The target is an HTH luxR-type domain-containing protein from the Terrabacteria group, and the sequence used here may be a single domain of it. Its binding site combines a largely hydrophobic helical surface with polar loops and charged edges.

Target sequence: MISLLNGGVMTRQAAARERIAALTAREREVLALVGTGLSNAEIGERLFLVEGTVKVYVSTMLSRLGLKNRVQAAVLAYQAGLVEE

Starting minibinder, 86 residues: SEEDIDDIAEELMDIAEKVLELADKIDDKEVAKKAVESGIEIIEKIVPEKEEEAKKKDKKTKKRKKRSKYATLLKIIAKNIINELS

At the start, binder helix 1 met target R12, N69, Q72 and V75. Helix 3 lay against target V71, A74, V75 and Y78, and reached R70 and the loop from G37 to S39. All structures and outcomes here were computed rather than measured, with binding judged from the modelled interfaces. Each step mutated the binder and was compared with the baseline, the best design up to that point.

## Step 1: Positions 6, 17 and 83

The mutations were D to N at position 6, E to K at position 17 and N to D at position 83. D6 had formed a salt bridge with target R12, while E17 hydrogen-bonded to target Q72 and N83 to the backbone of target G37 and L38.

Predicted binding was greatly reduced, and no reliable complex emerged. Each mutation altered the charge of a polar contact, so any could have contributed.

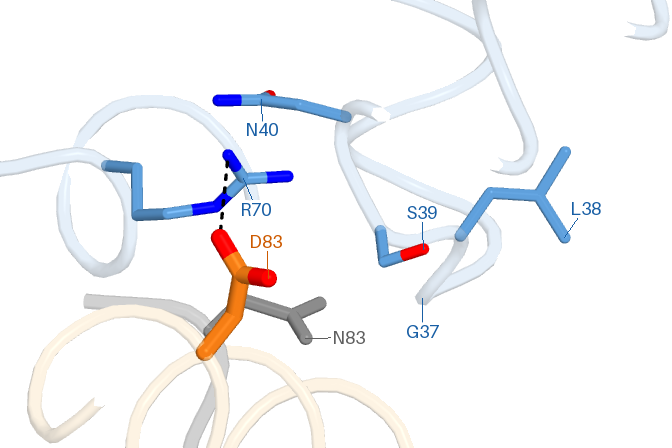
N to D at binder position 83, with the old side chain gray, the new one orange, and target residues including G37, L38 and R70 blue. Dashes in these pictures mark polar contacts in a single prediction; a bond that most other predictions lack is treated as absent in the text.

## Step 2: Position 84

E to H at position 84 replaced a residue that lay against target N69 and R70 and hydrogen-bonded to the R70 backbone.

The mutation was predicted to be neutral and was not kept. H84 only grazed target R70, and binder D7 lost its salt bridge to target R12. New packing of binder T72 and I76 against target Y78 may have compensated.

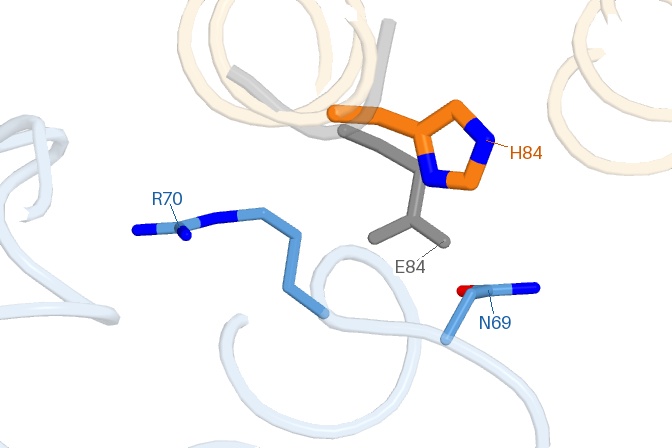
E to H at position 84, beside target N69 and R70.

## Step 3: Positions 16, 17 and 84

This step combined A to L at position 16, E to D at position 17 and E to H at position 84. A16 had brushed target V71, E17 had bonded to target Q72, and E84 had met target N69 and R70.

The variant was predicted to bind far more weakly and could not be placed reliably. Since H84 alone had been tolerated, crowding by leucine or the shorter reach of aspartate were possible causes.

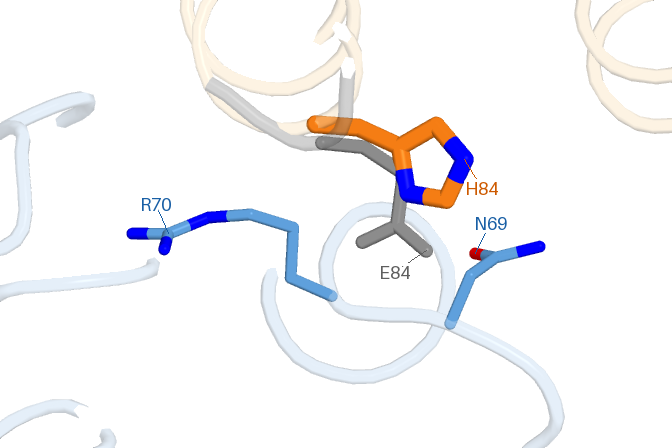
E to H at position 84, with target N69 and R70.

## Step 4: Position 81

I to L at position 81 reshaped a helix 3 side chain that scarcely reached target V71.

Predicted binding was unchanged, and the baseline stood. L81 rested against target V71, and binder T72 and I76 against target Y78, but the added packing brought no evident benefit.

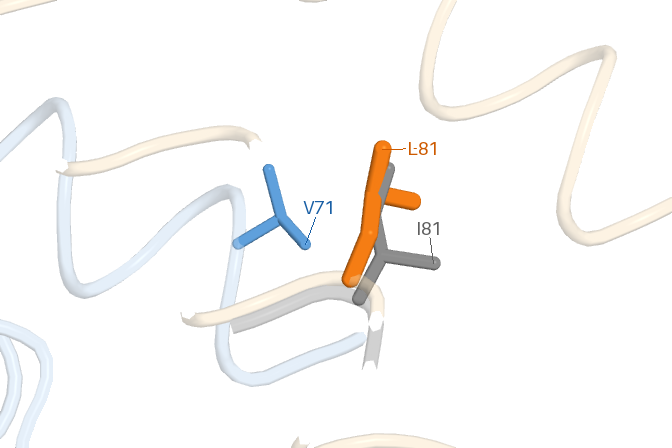
I to L at position 81, near target V71.

## Step 5: Position 13

M to V at position 13 shortened a helix 1 residue that had lain against target Q72 and V75.

This was predicted to be beneficial, and V13 entered the baseline. Valine kept the contact with target V75, while binder E17 gained a hydrogen bond to target N69. A compact hydrophobic side chain may have let the helix settle more favorably.

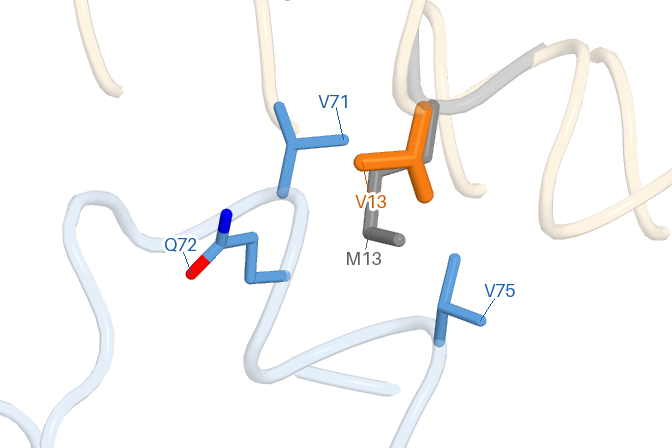
M to V at position 13, facing target V71, Q72 and V75.

## Step 6: Position 10

E to D at position 10 shortened a helix 1 acid in faint contact with target Q79.

Predicted binding stayed about the same, so the mutation was set aside. D10 formed a salt bridge with target R12, which perhaps added little because that arginine already had acidic partners.

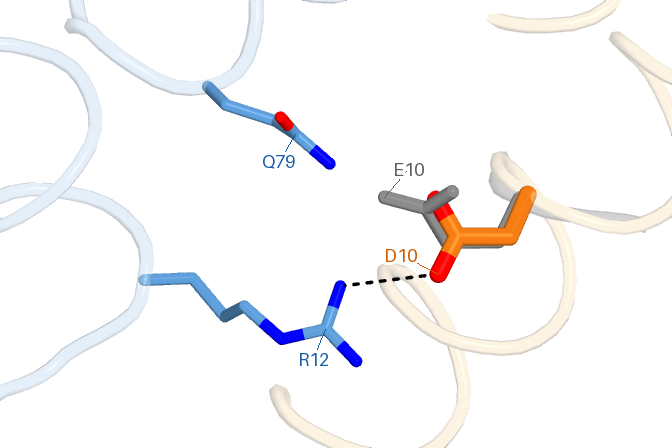
E to D at position 10, with target R12 and Q79.

## Step 7: Positions 3, 17 and 73

The mutations were E to Y at position 3, E to K at position 17 and L to V at position 73. E3 had no consistent target contact, E17 hydrogen-bonded to target N69 and Q72, and L73 leaned on target Y78.

Together they were predicted to be strongly deleterious, leaving no dependable pose. Both variants carrying K17 had fared badly, possibly through repulsion from target K68, but lysine was never tested alone.

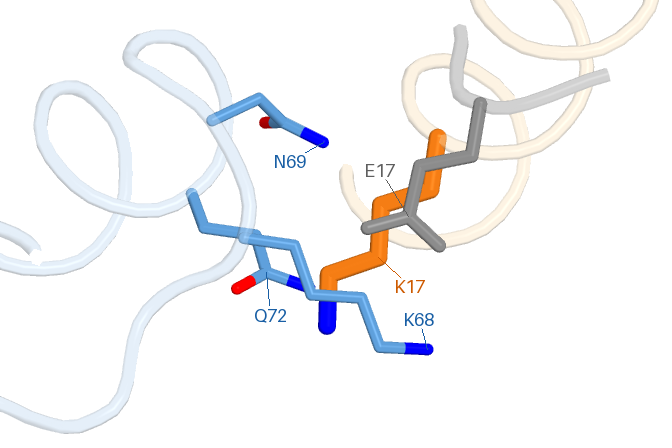
E to K at position 17, overlaid on the earlier design's pose, near target K68, N69 and Q72.

## Step 8: Positions 10, 77 and 84

This step joined E to D at position 10, I to V at position 77 and E to H at position 84. E10 had skimmed target Q79, I77 had rested on target V75, and E84 had engaged target N69 and R70.

Predicted binding improved, and all three were carried forward. D10 paired with target R12, V77 met target V71, and H84 lay against target R70. Binder V13 and T72 gained packing, while D7 lost its salt bridge and E17 its bond to target N69. D10 and H84 had each been neutral alone, so the gain may have come from V77 or from the combination.

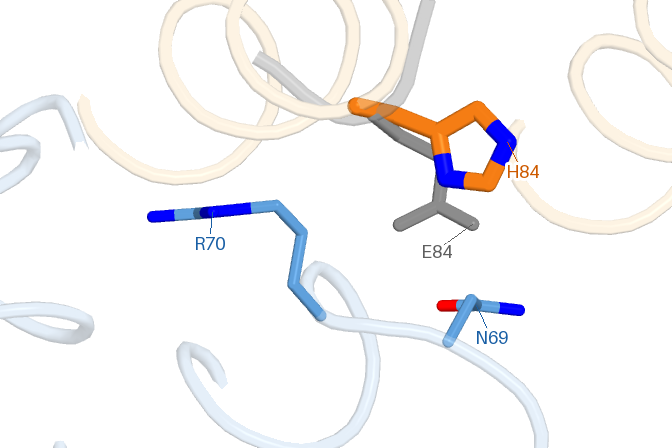
E to H at position 84, alongside target N69 and R70.

## Step 9: Position 17

E to D at position 17 trimmed an acid that by then formed a salt bridge with target K68 and a hydrogen bond to target Q72.

The variant was predicted to bind more tightly and became the baseline. D17 gave up target K68 and hydrogen-bonded to both N69 and Q72, suggesting that the shorter acid fitted these two amides better. With D17 and H84 now accommodated together, L16 became the likeliest cause of the loss in step 3, although the background differed.

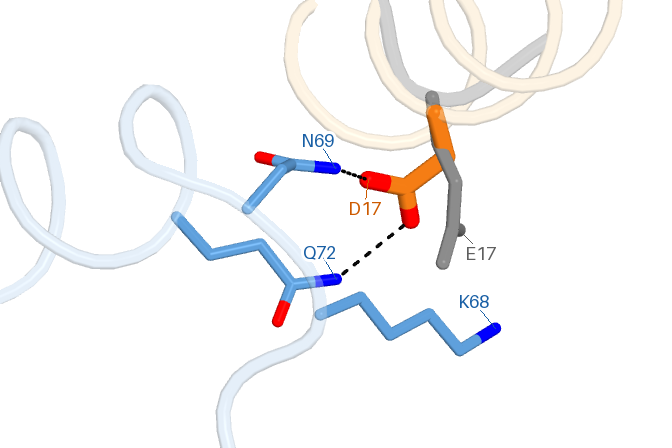
E to D at position 17, among target K68, N69 and Q72.

## Step 10: Position 80

N to D at position 80 altered a helix 3 residue that hydrogen-bonded to target R70 and the V34 backbone while nestling against R70, V71 and A74.

Predicted binding was sharply reduced, with no trustworthy bound arrangement. Aspartate cannot donate a hydrogen bond to a backbone carbonyl as asparagine can, and partly burying its charge was probably costly even near an arginine.

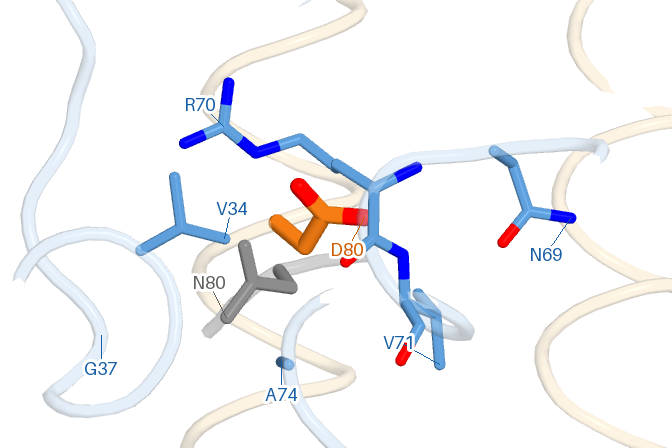
N to D at position 80, overlaid on the earlier design's pose, with target V34, R70, V71 and A74.

## Step 11: Position 21

E to D at position 21 changed a helix 1 residue just within reach of target K68.

The effect was predicted to be neutral, and E21 stayed. D21 made a salt bridge with target K68, but such pairs often contribute little when water competes for both charges.

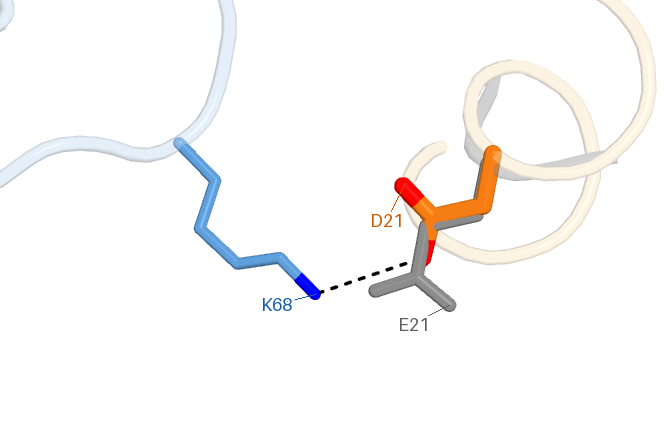
E to D at position 21, next to target K68.

## Step 12: Positions 73, 77 and 83

Helix 3 received L to M at position 73, V to I at position 77 and N to V at position 83. L73 had touched target Y78, V77 had touched target V71, and N83 had bonded to the backbone of target G37 and L38.

This design was predicted to bind much more weakly. M73 still met target Y78, and I77 reached target V71 and V75, though binder A16 lost contact with V71. V83 remained against target S39 and R70 without the backbone hydrogen bonds. Their loss was the most plausible cause, though it was not isolated.

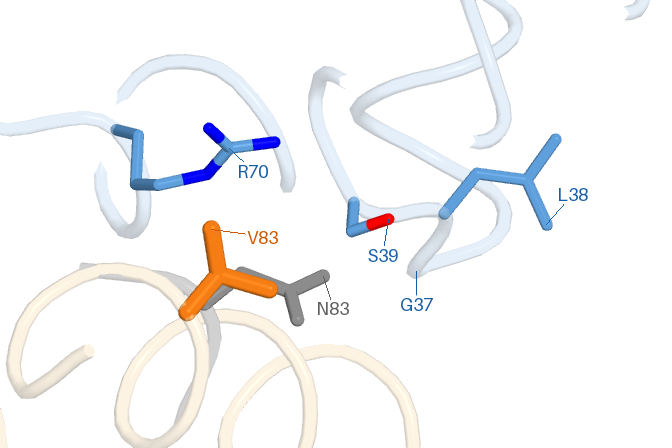
N to V at position 83, by target G37, L38, S39 and R70.

## Step 13: Positions 6, 11 and 69

The mutations were D to Y at position 6, E to Q at position 11 and K to R at position 69. D6 had lain against target R12, E11 had no lasting target contact, and K69 had grazed target Y78.

Predicted binding was essentially unchanged, and none was retained. Y6 contacted target R12 and Q79, while Q11 stayed uninvolved. Binder R69 and E3 formed salt bridges with target E85 and R12, respectively, perhaps too peripheral to matter.

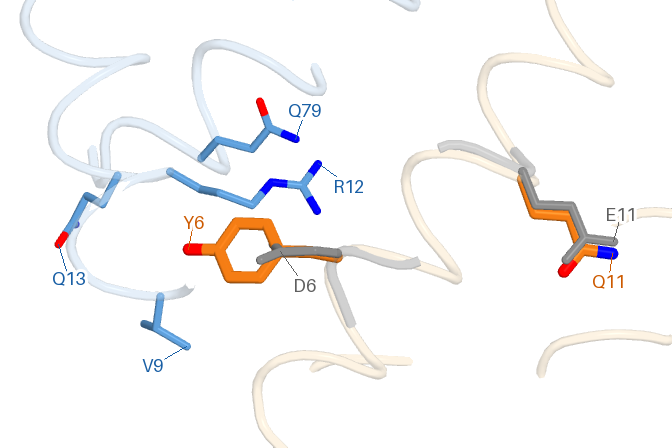
D to Y at position 6 and E to Q at position 11, with target V9, R12, Q13 and Q79.

## Step 14: Position 69

K to R at position 69 was then tried alone, replacing the lysine that lightly touched target Y78.

It was predicted to be neutral, leaving the baseline in place. R69 hydrogen-bonded to target Y78 and paired with target E85. Restraining a long side chain against the target's terminal residue may have offset those gains.

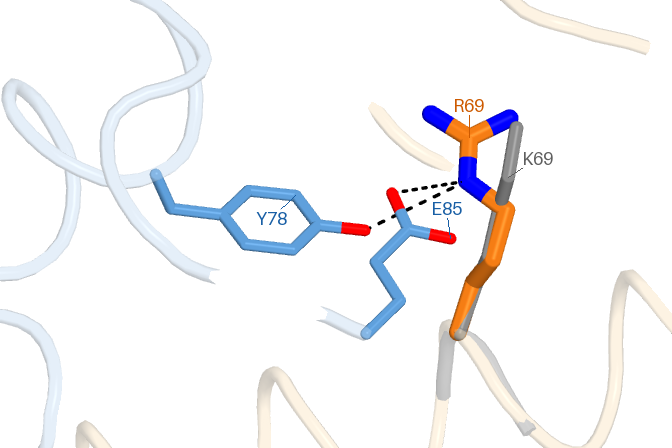
K to R at position 69, near target Y78 and E85.

## Step 15: Position 77

V to I at position 77 restored the starting residue where valine had rested on target V71.

Predicted binding held steady, and V77 remained. I77 touched target V71 and V75. Either branched side chain apparently fitted here, which argued against crediting valine alone for step 8.

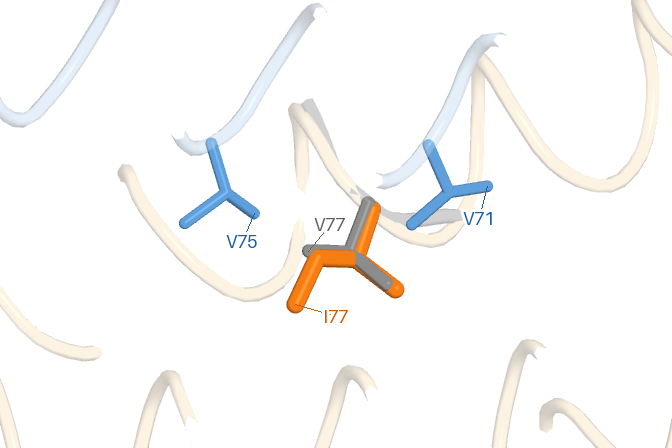
V to I at position 77, facing target V71 and V75.

## Step 16: Position 5

I to V at position 5 shortened a helix 1 residue in marginal contact with target Y78.

The mutation was predicted to be neutral and was not adopted. V5 remained just as marginal, probably explaining the result, although binder D17 gained packing against target Q72.

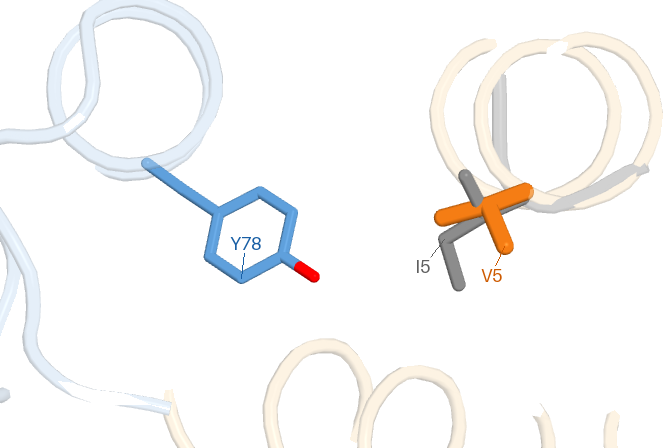
I to V at position 5, with target Y78.

## The design and its interface

The best design came from step 9 and was predicted to bind far more tightly than the start, with a confidently modelled interface. It carried D10, V13, D17, V77 and H84.

Final sequence: SEEDIDDIADELVDIADKVLELADKIDDKEVAKKAVESGIEIIEKIVPEKEEEAKKKDKKTKKRKKRSKYATLLKIVAKNIINHLS

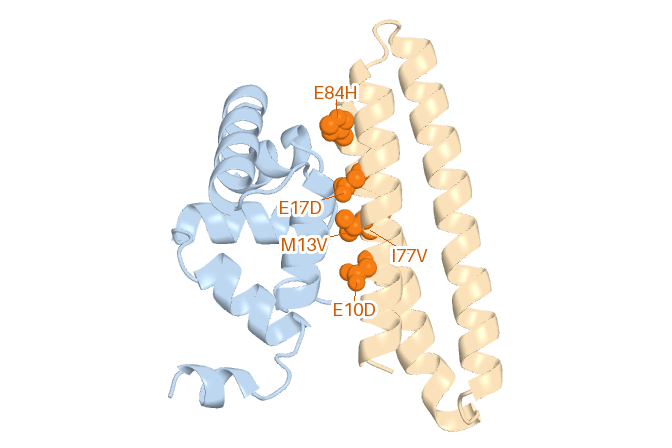
The final complex, with the target pale blue, the binder pale orange, and side chains that differ from the start as orange spheres.

On binder helix 1, the predictions favor a compact hydrophobic residue at position 13 against target V75, and a short acid at 17 bonding to target N69 and Q72. Position 16, beside target V71, probably needs to stay small. Binder D6 and D10 meet target R12, though position 6 appears tolerant.

On helix 3, they favor hydrophobic residues at 73, 76 and 77 covering target Y78, A74 and V71, with either valine or isoleucine at 77. Asparagines at 80 and 83 supply hydrogen bonds to the target backbone, with the clearest evidence at 80.

The predictions argue against aspartate at binder position 80 and, less certainly, against lysine at 17, leucine at 16, and aspartate or valine at 83. Extra salt bridges to target R12, K68 or E85 did not by themselves improve predicted binding.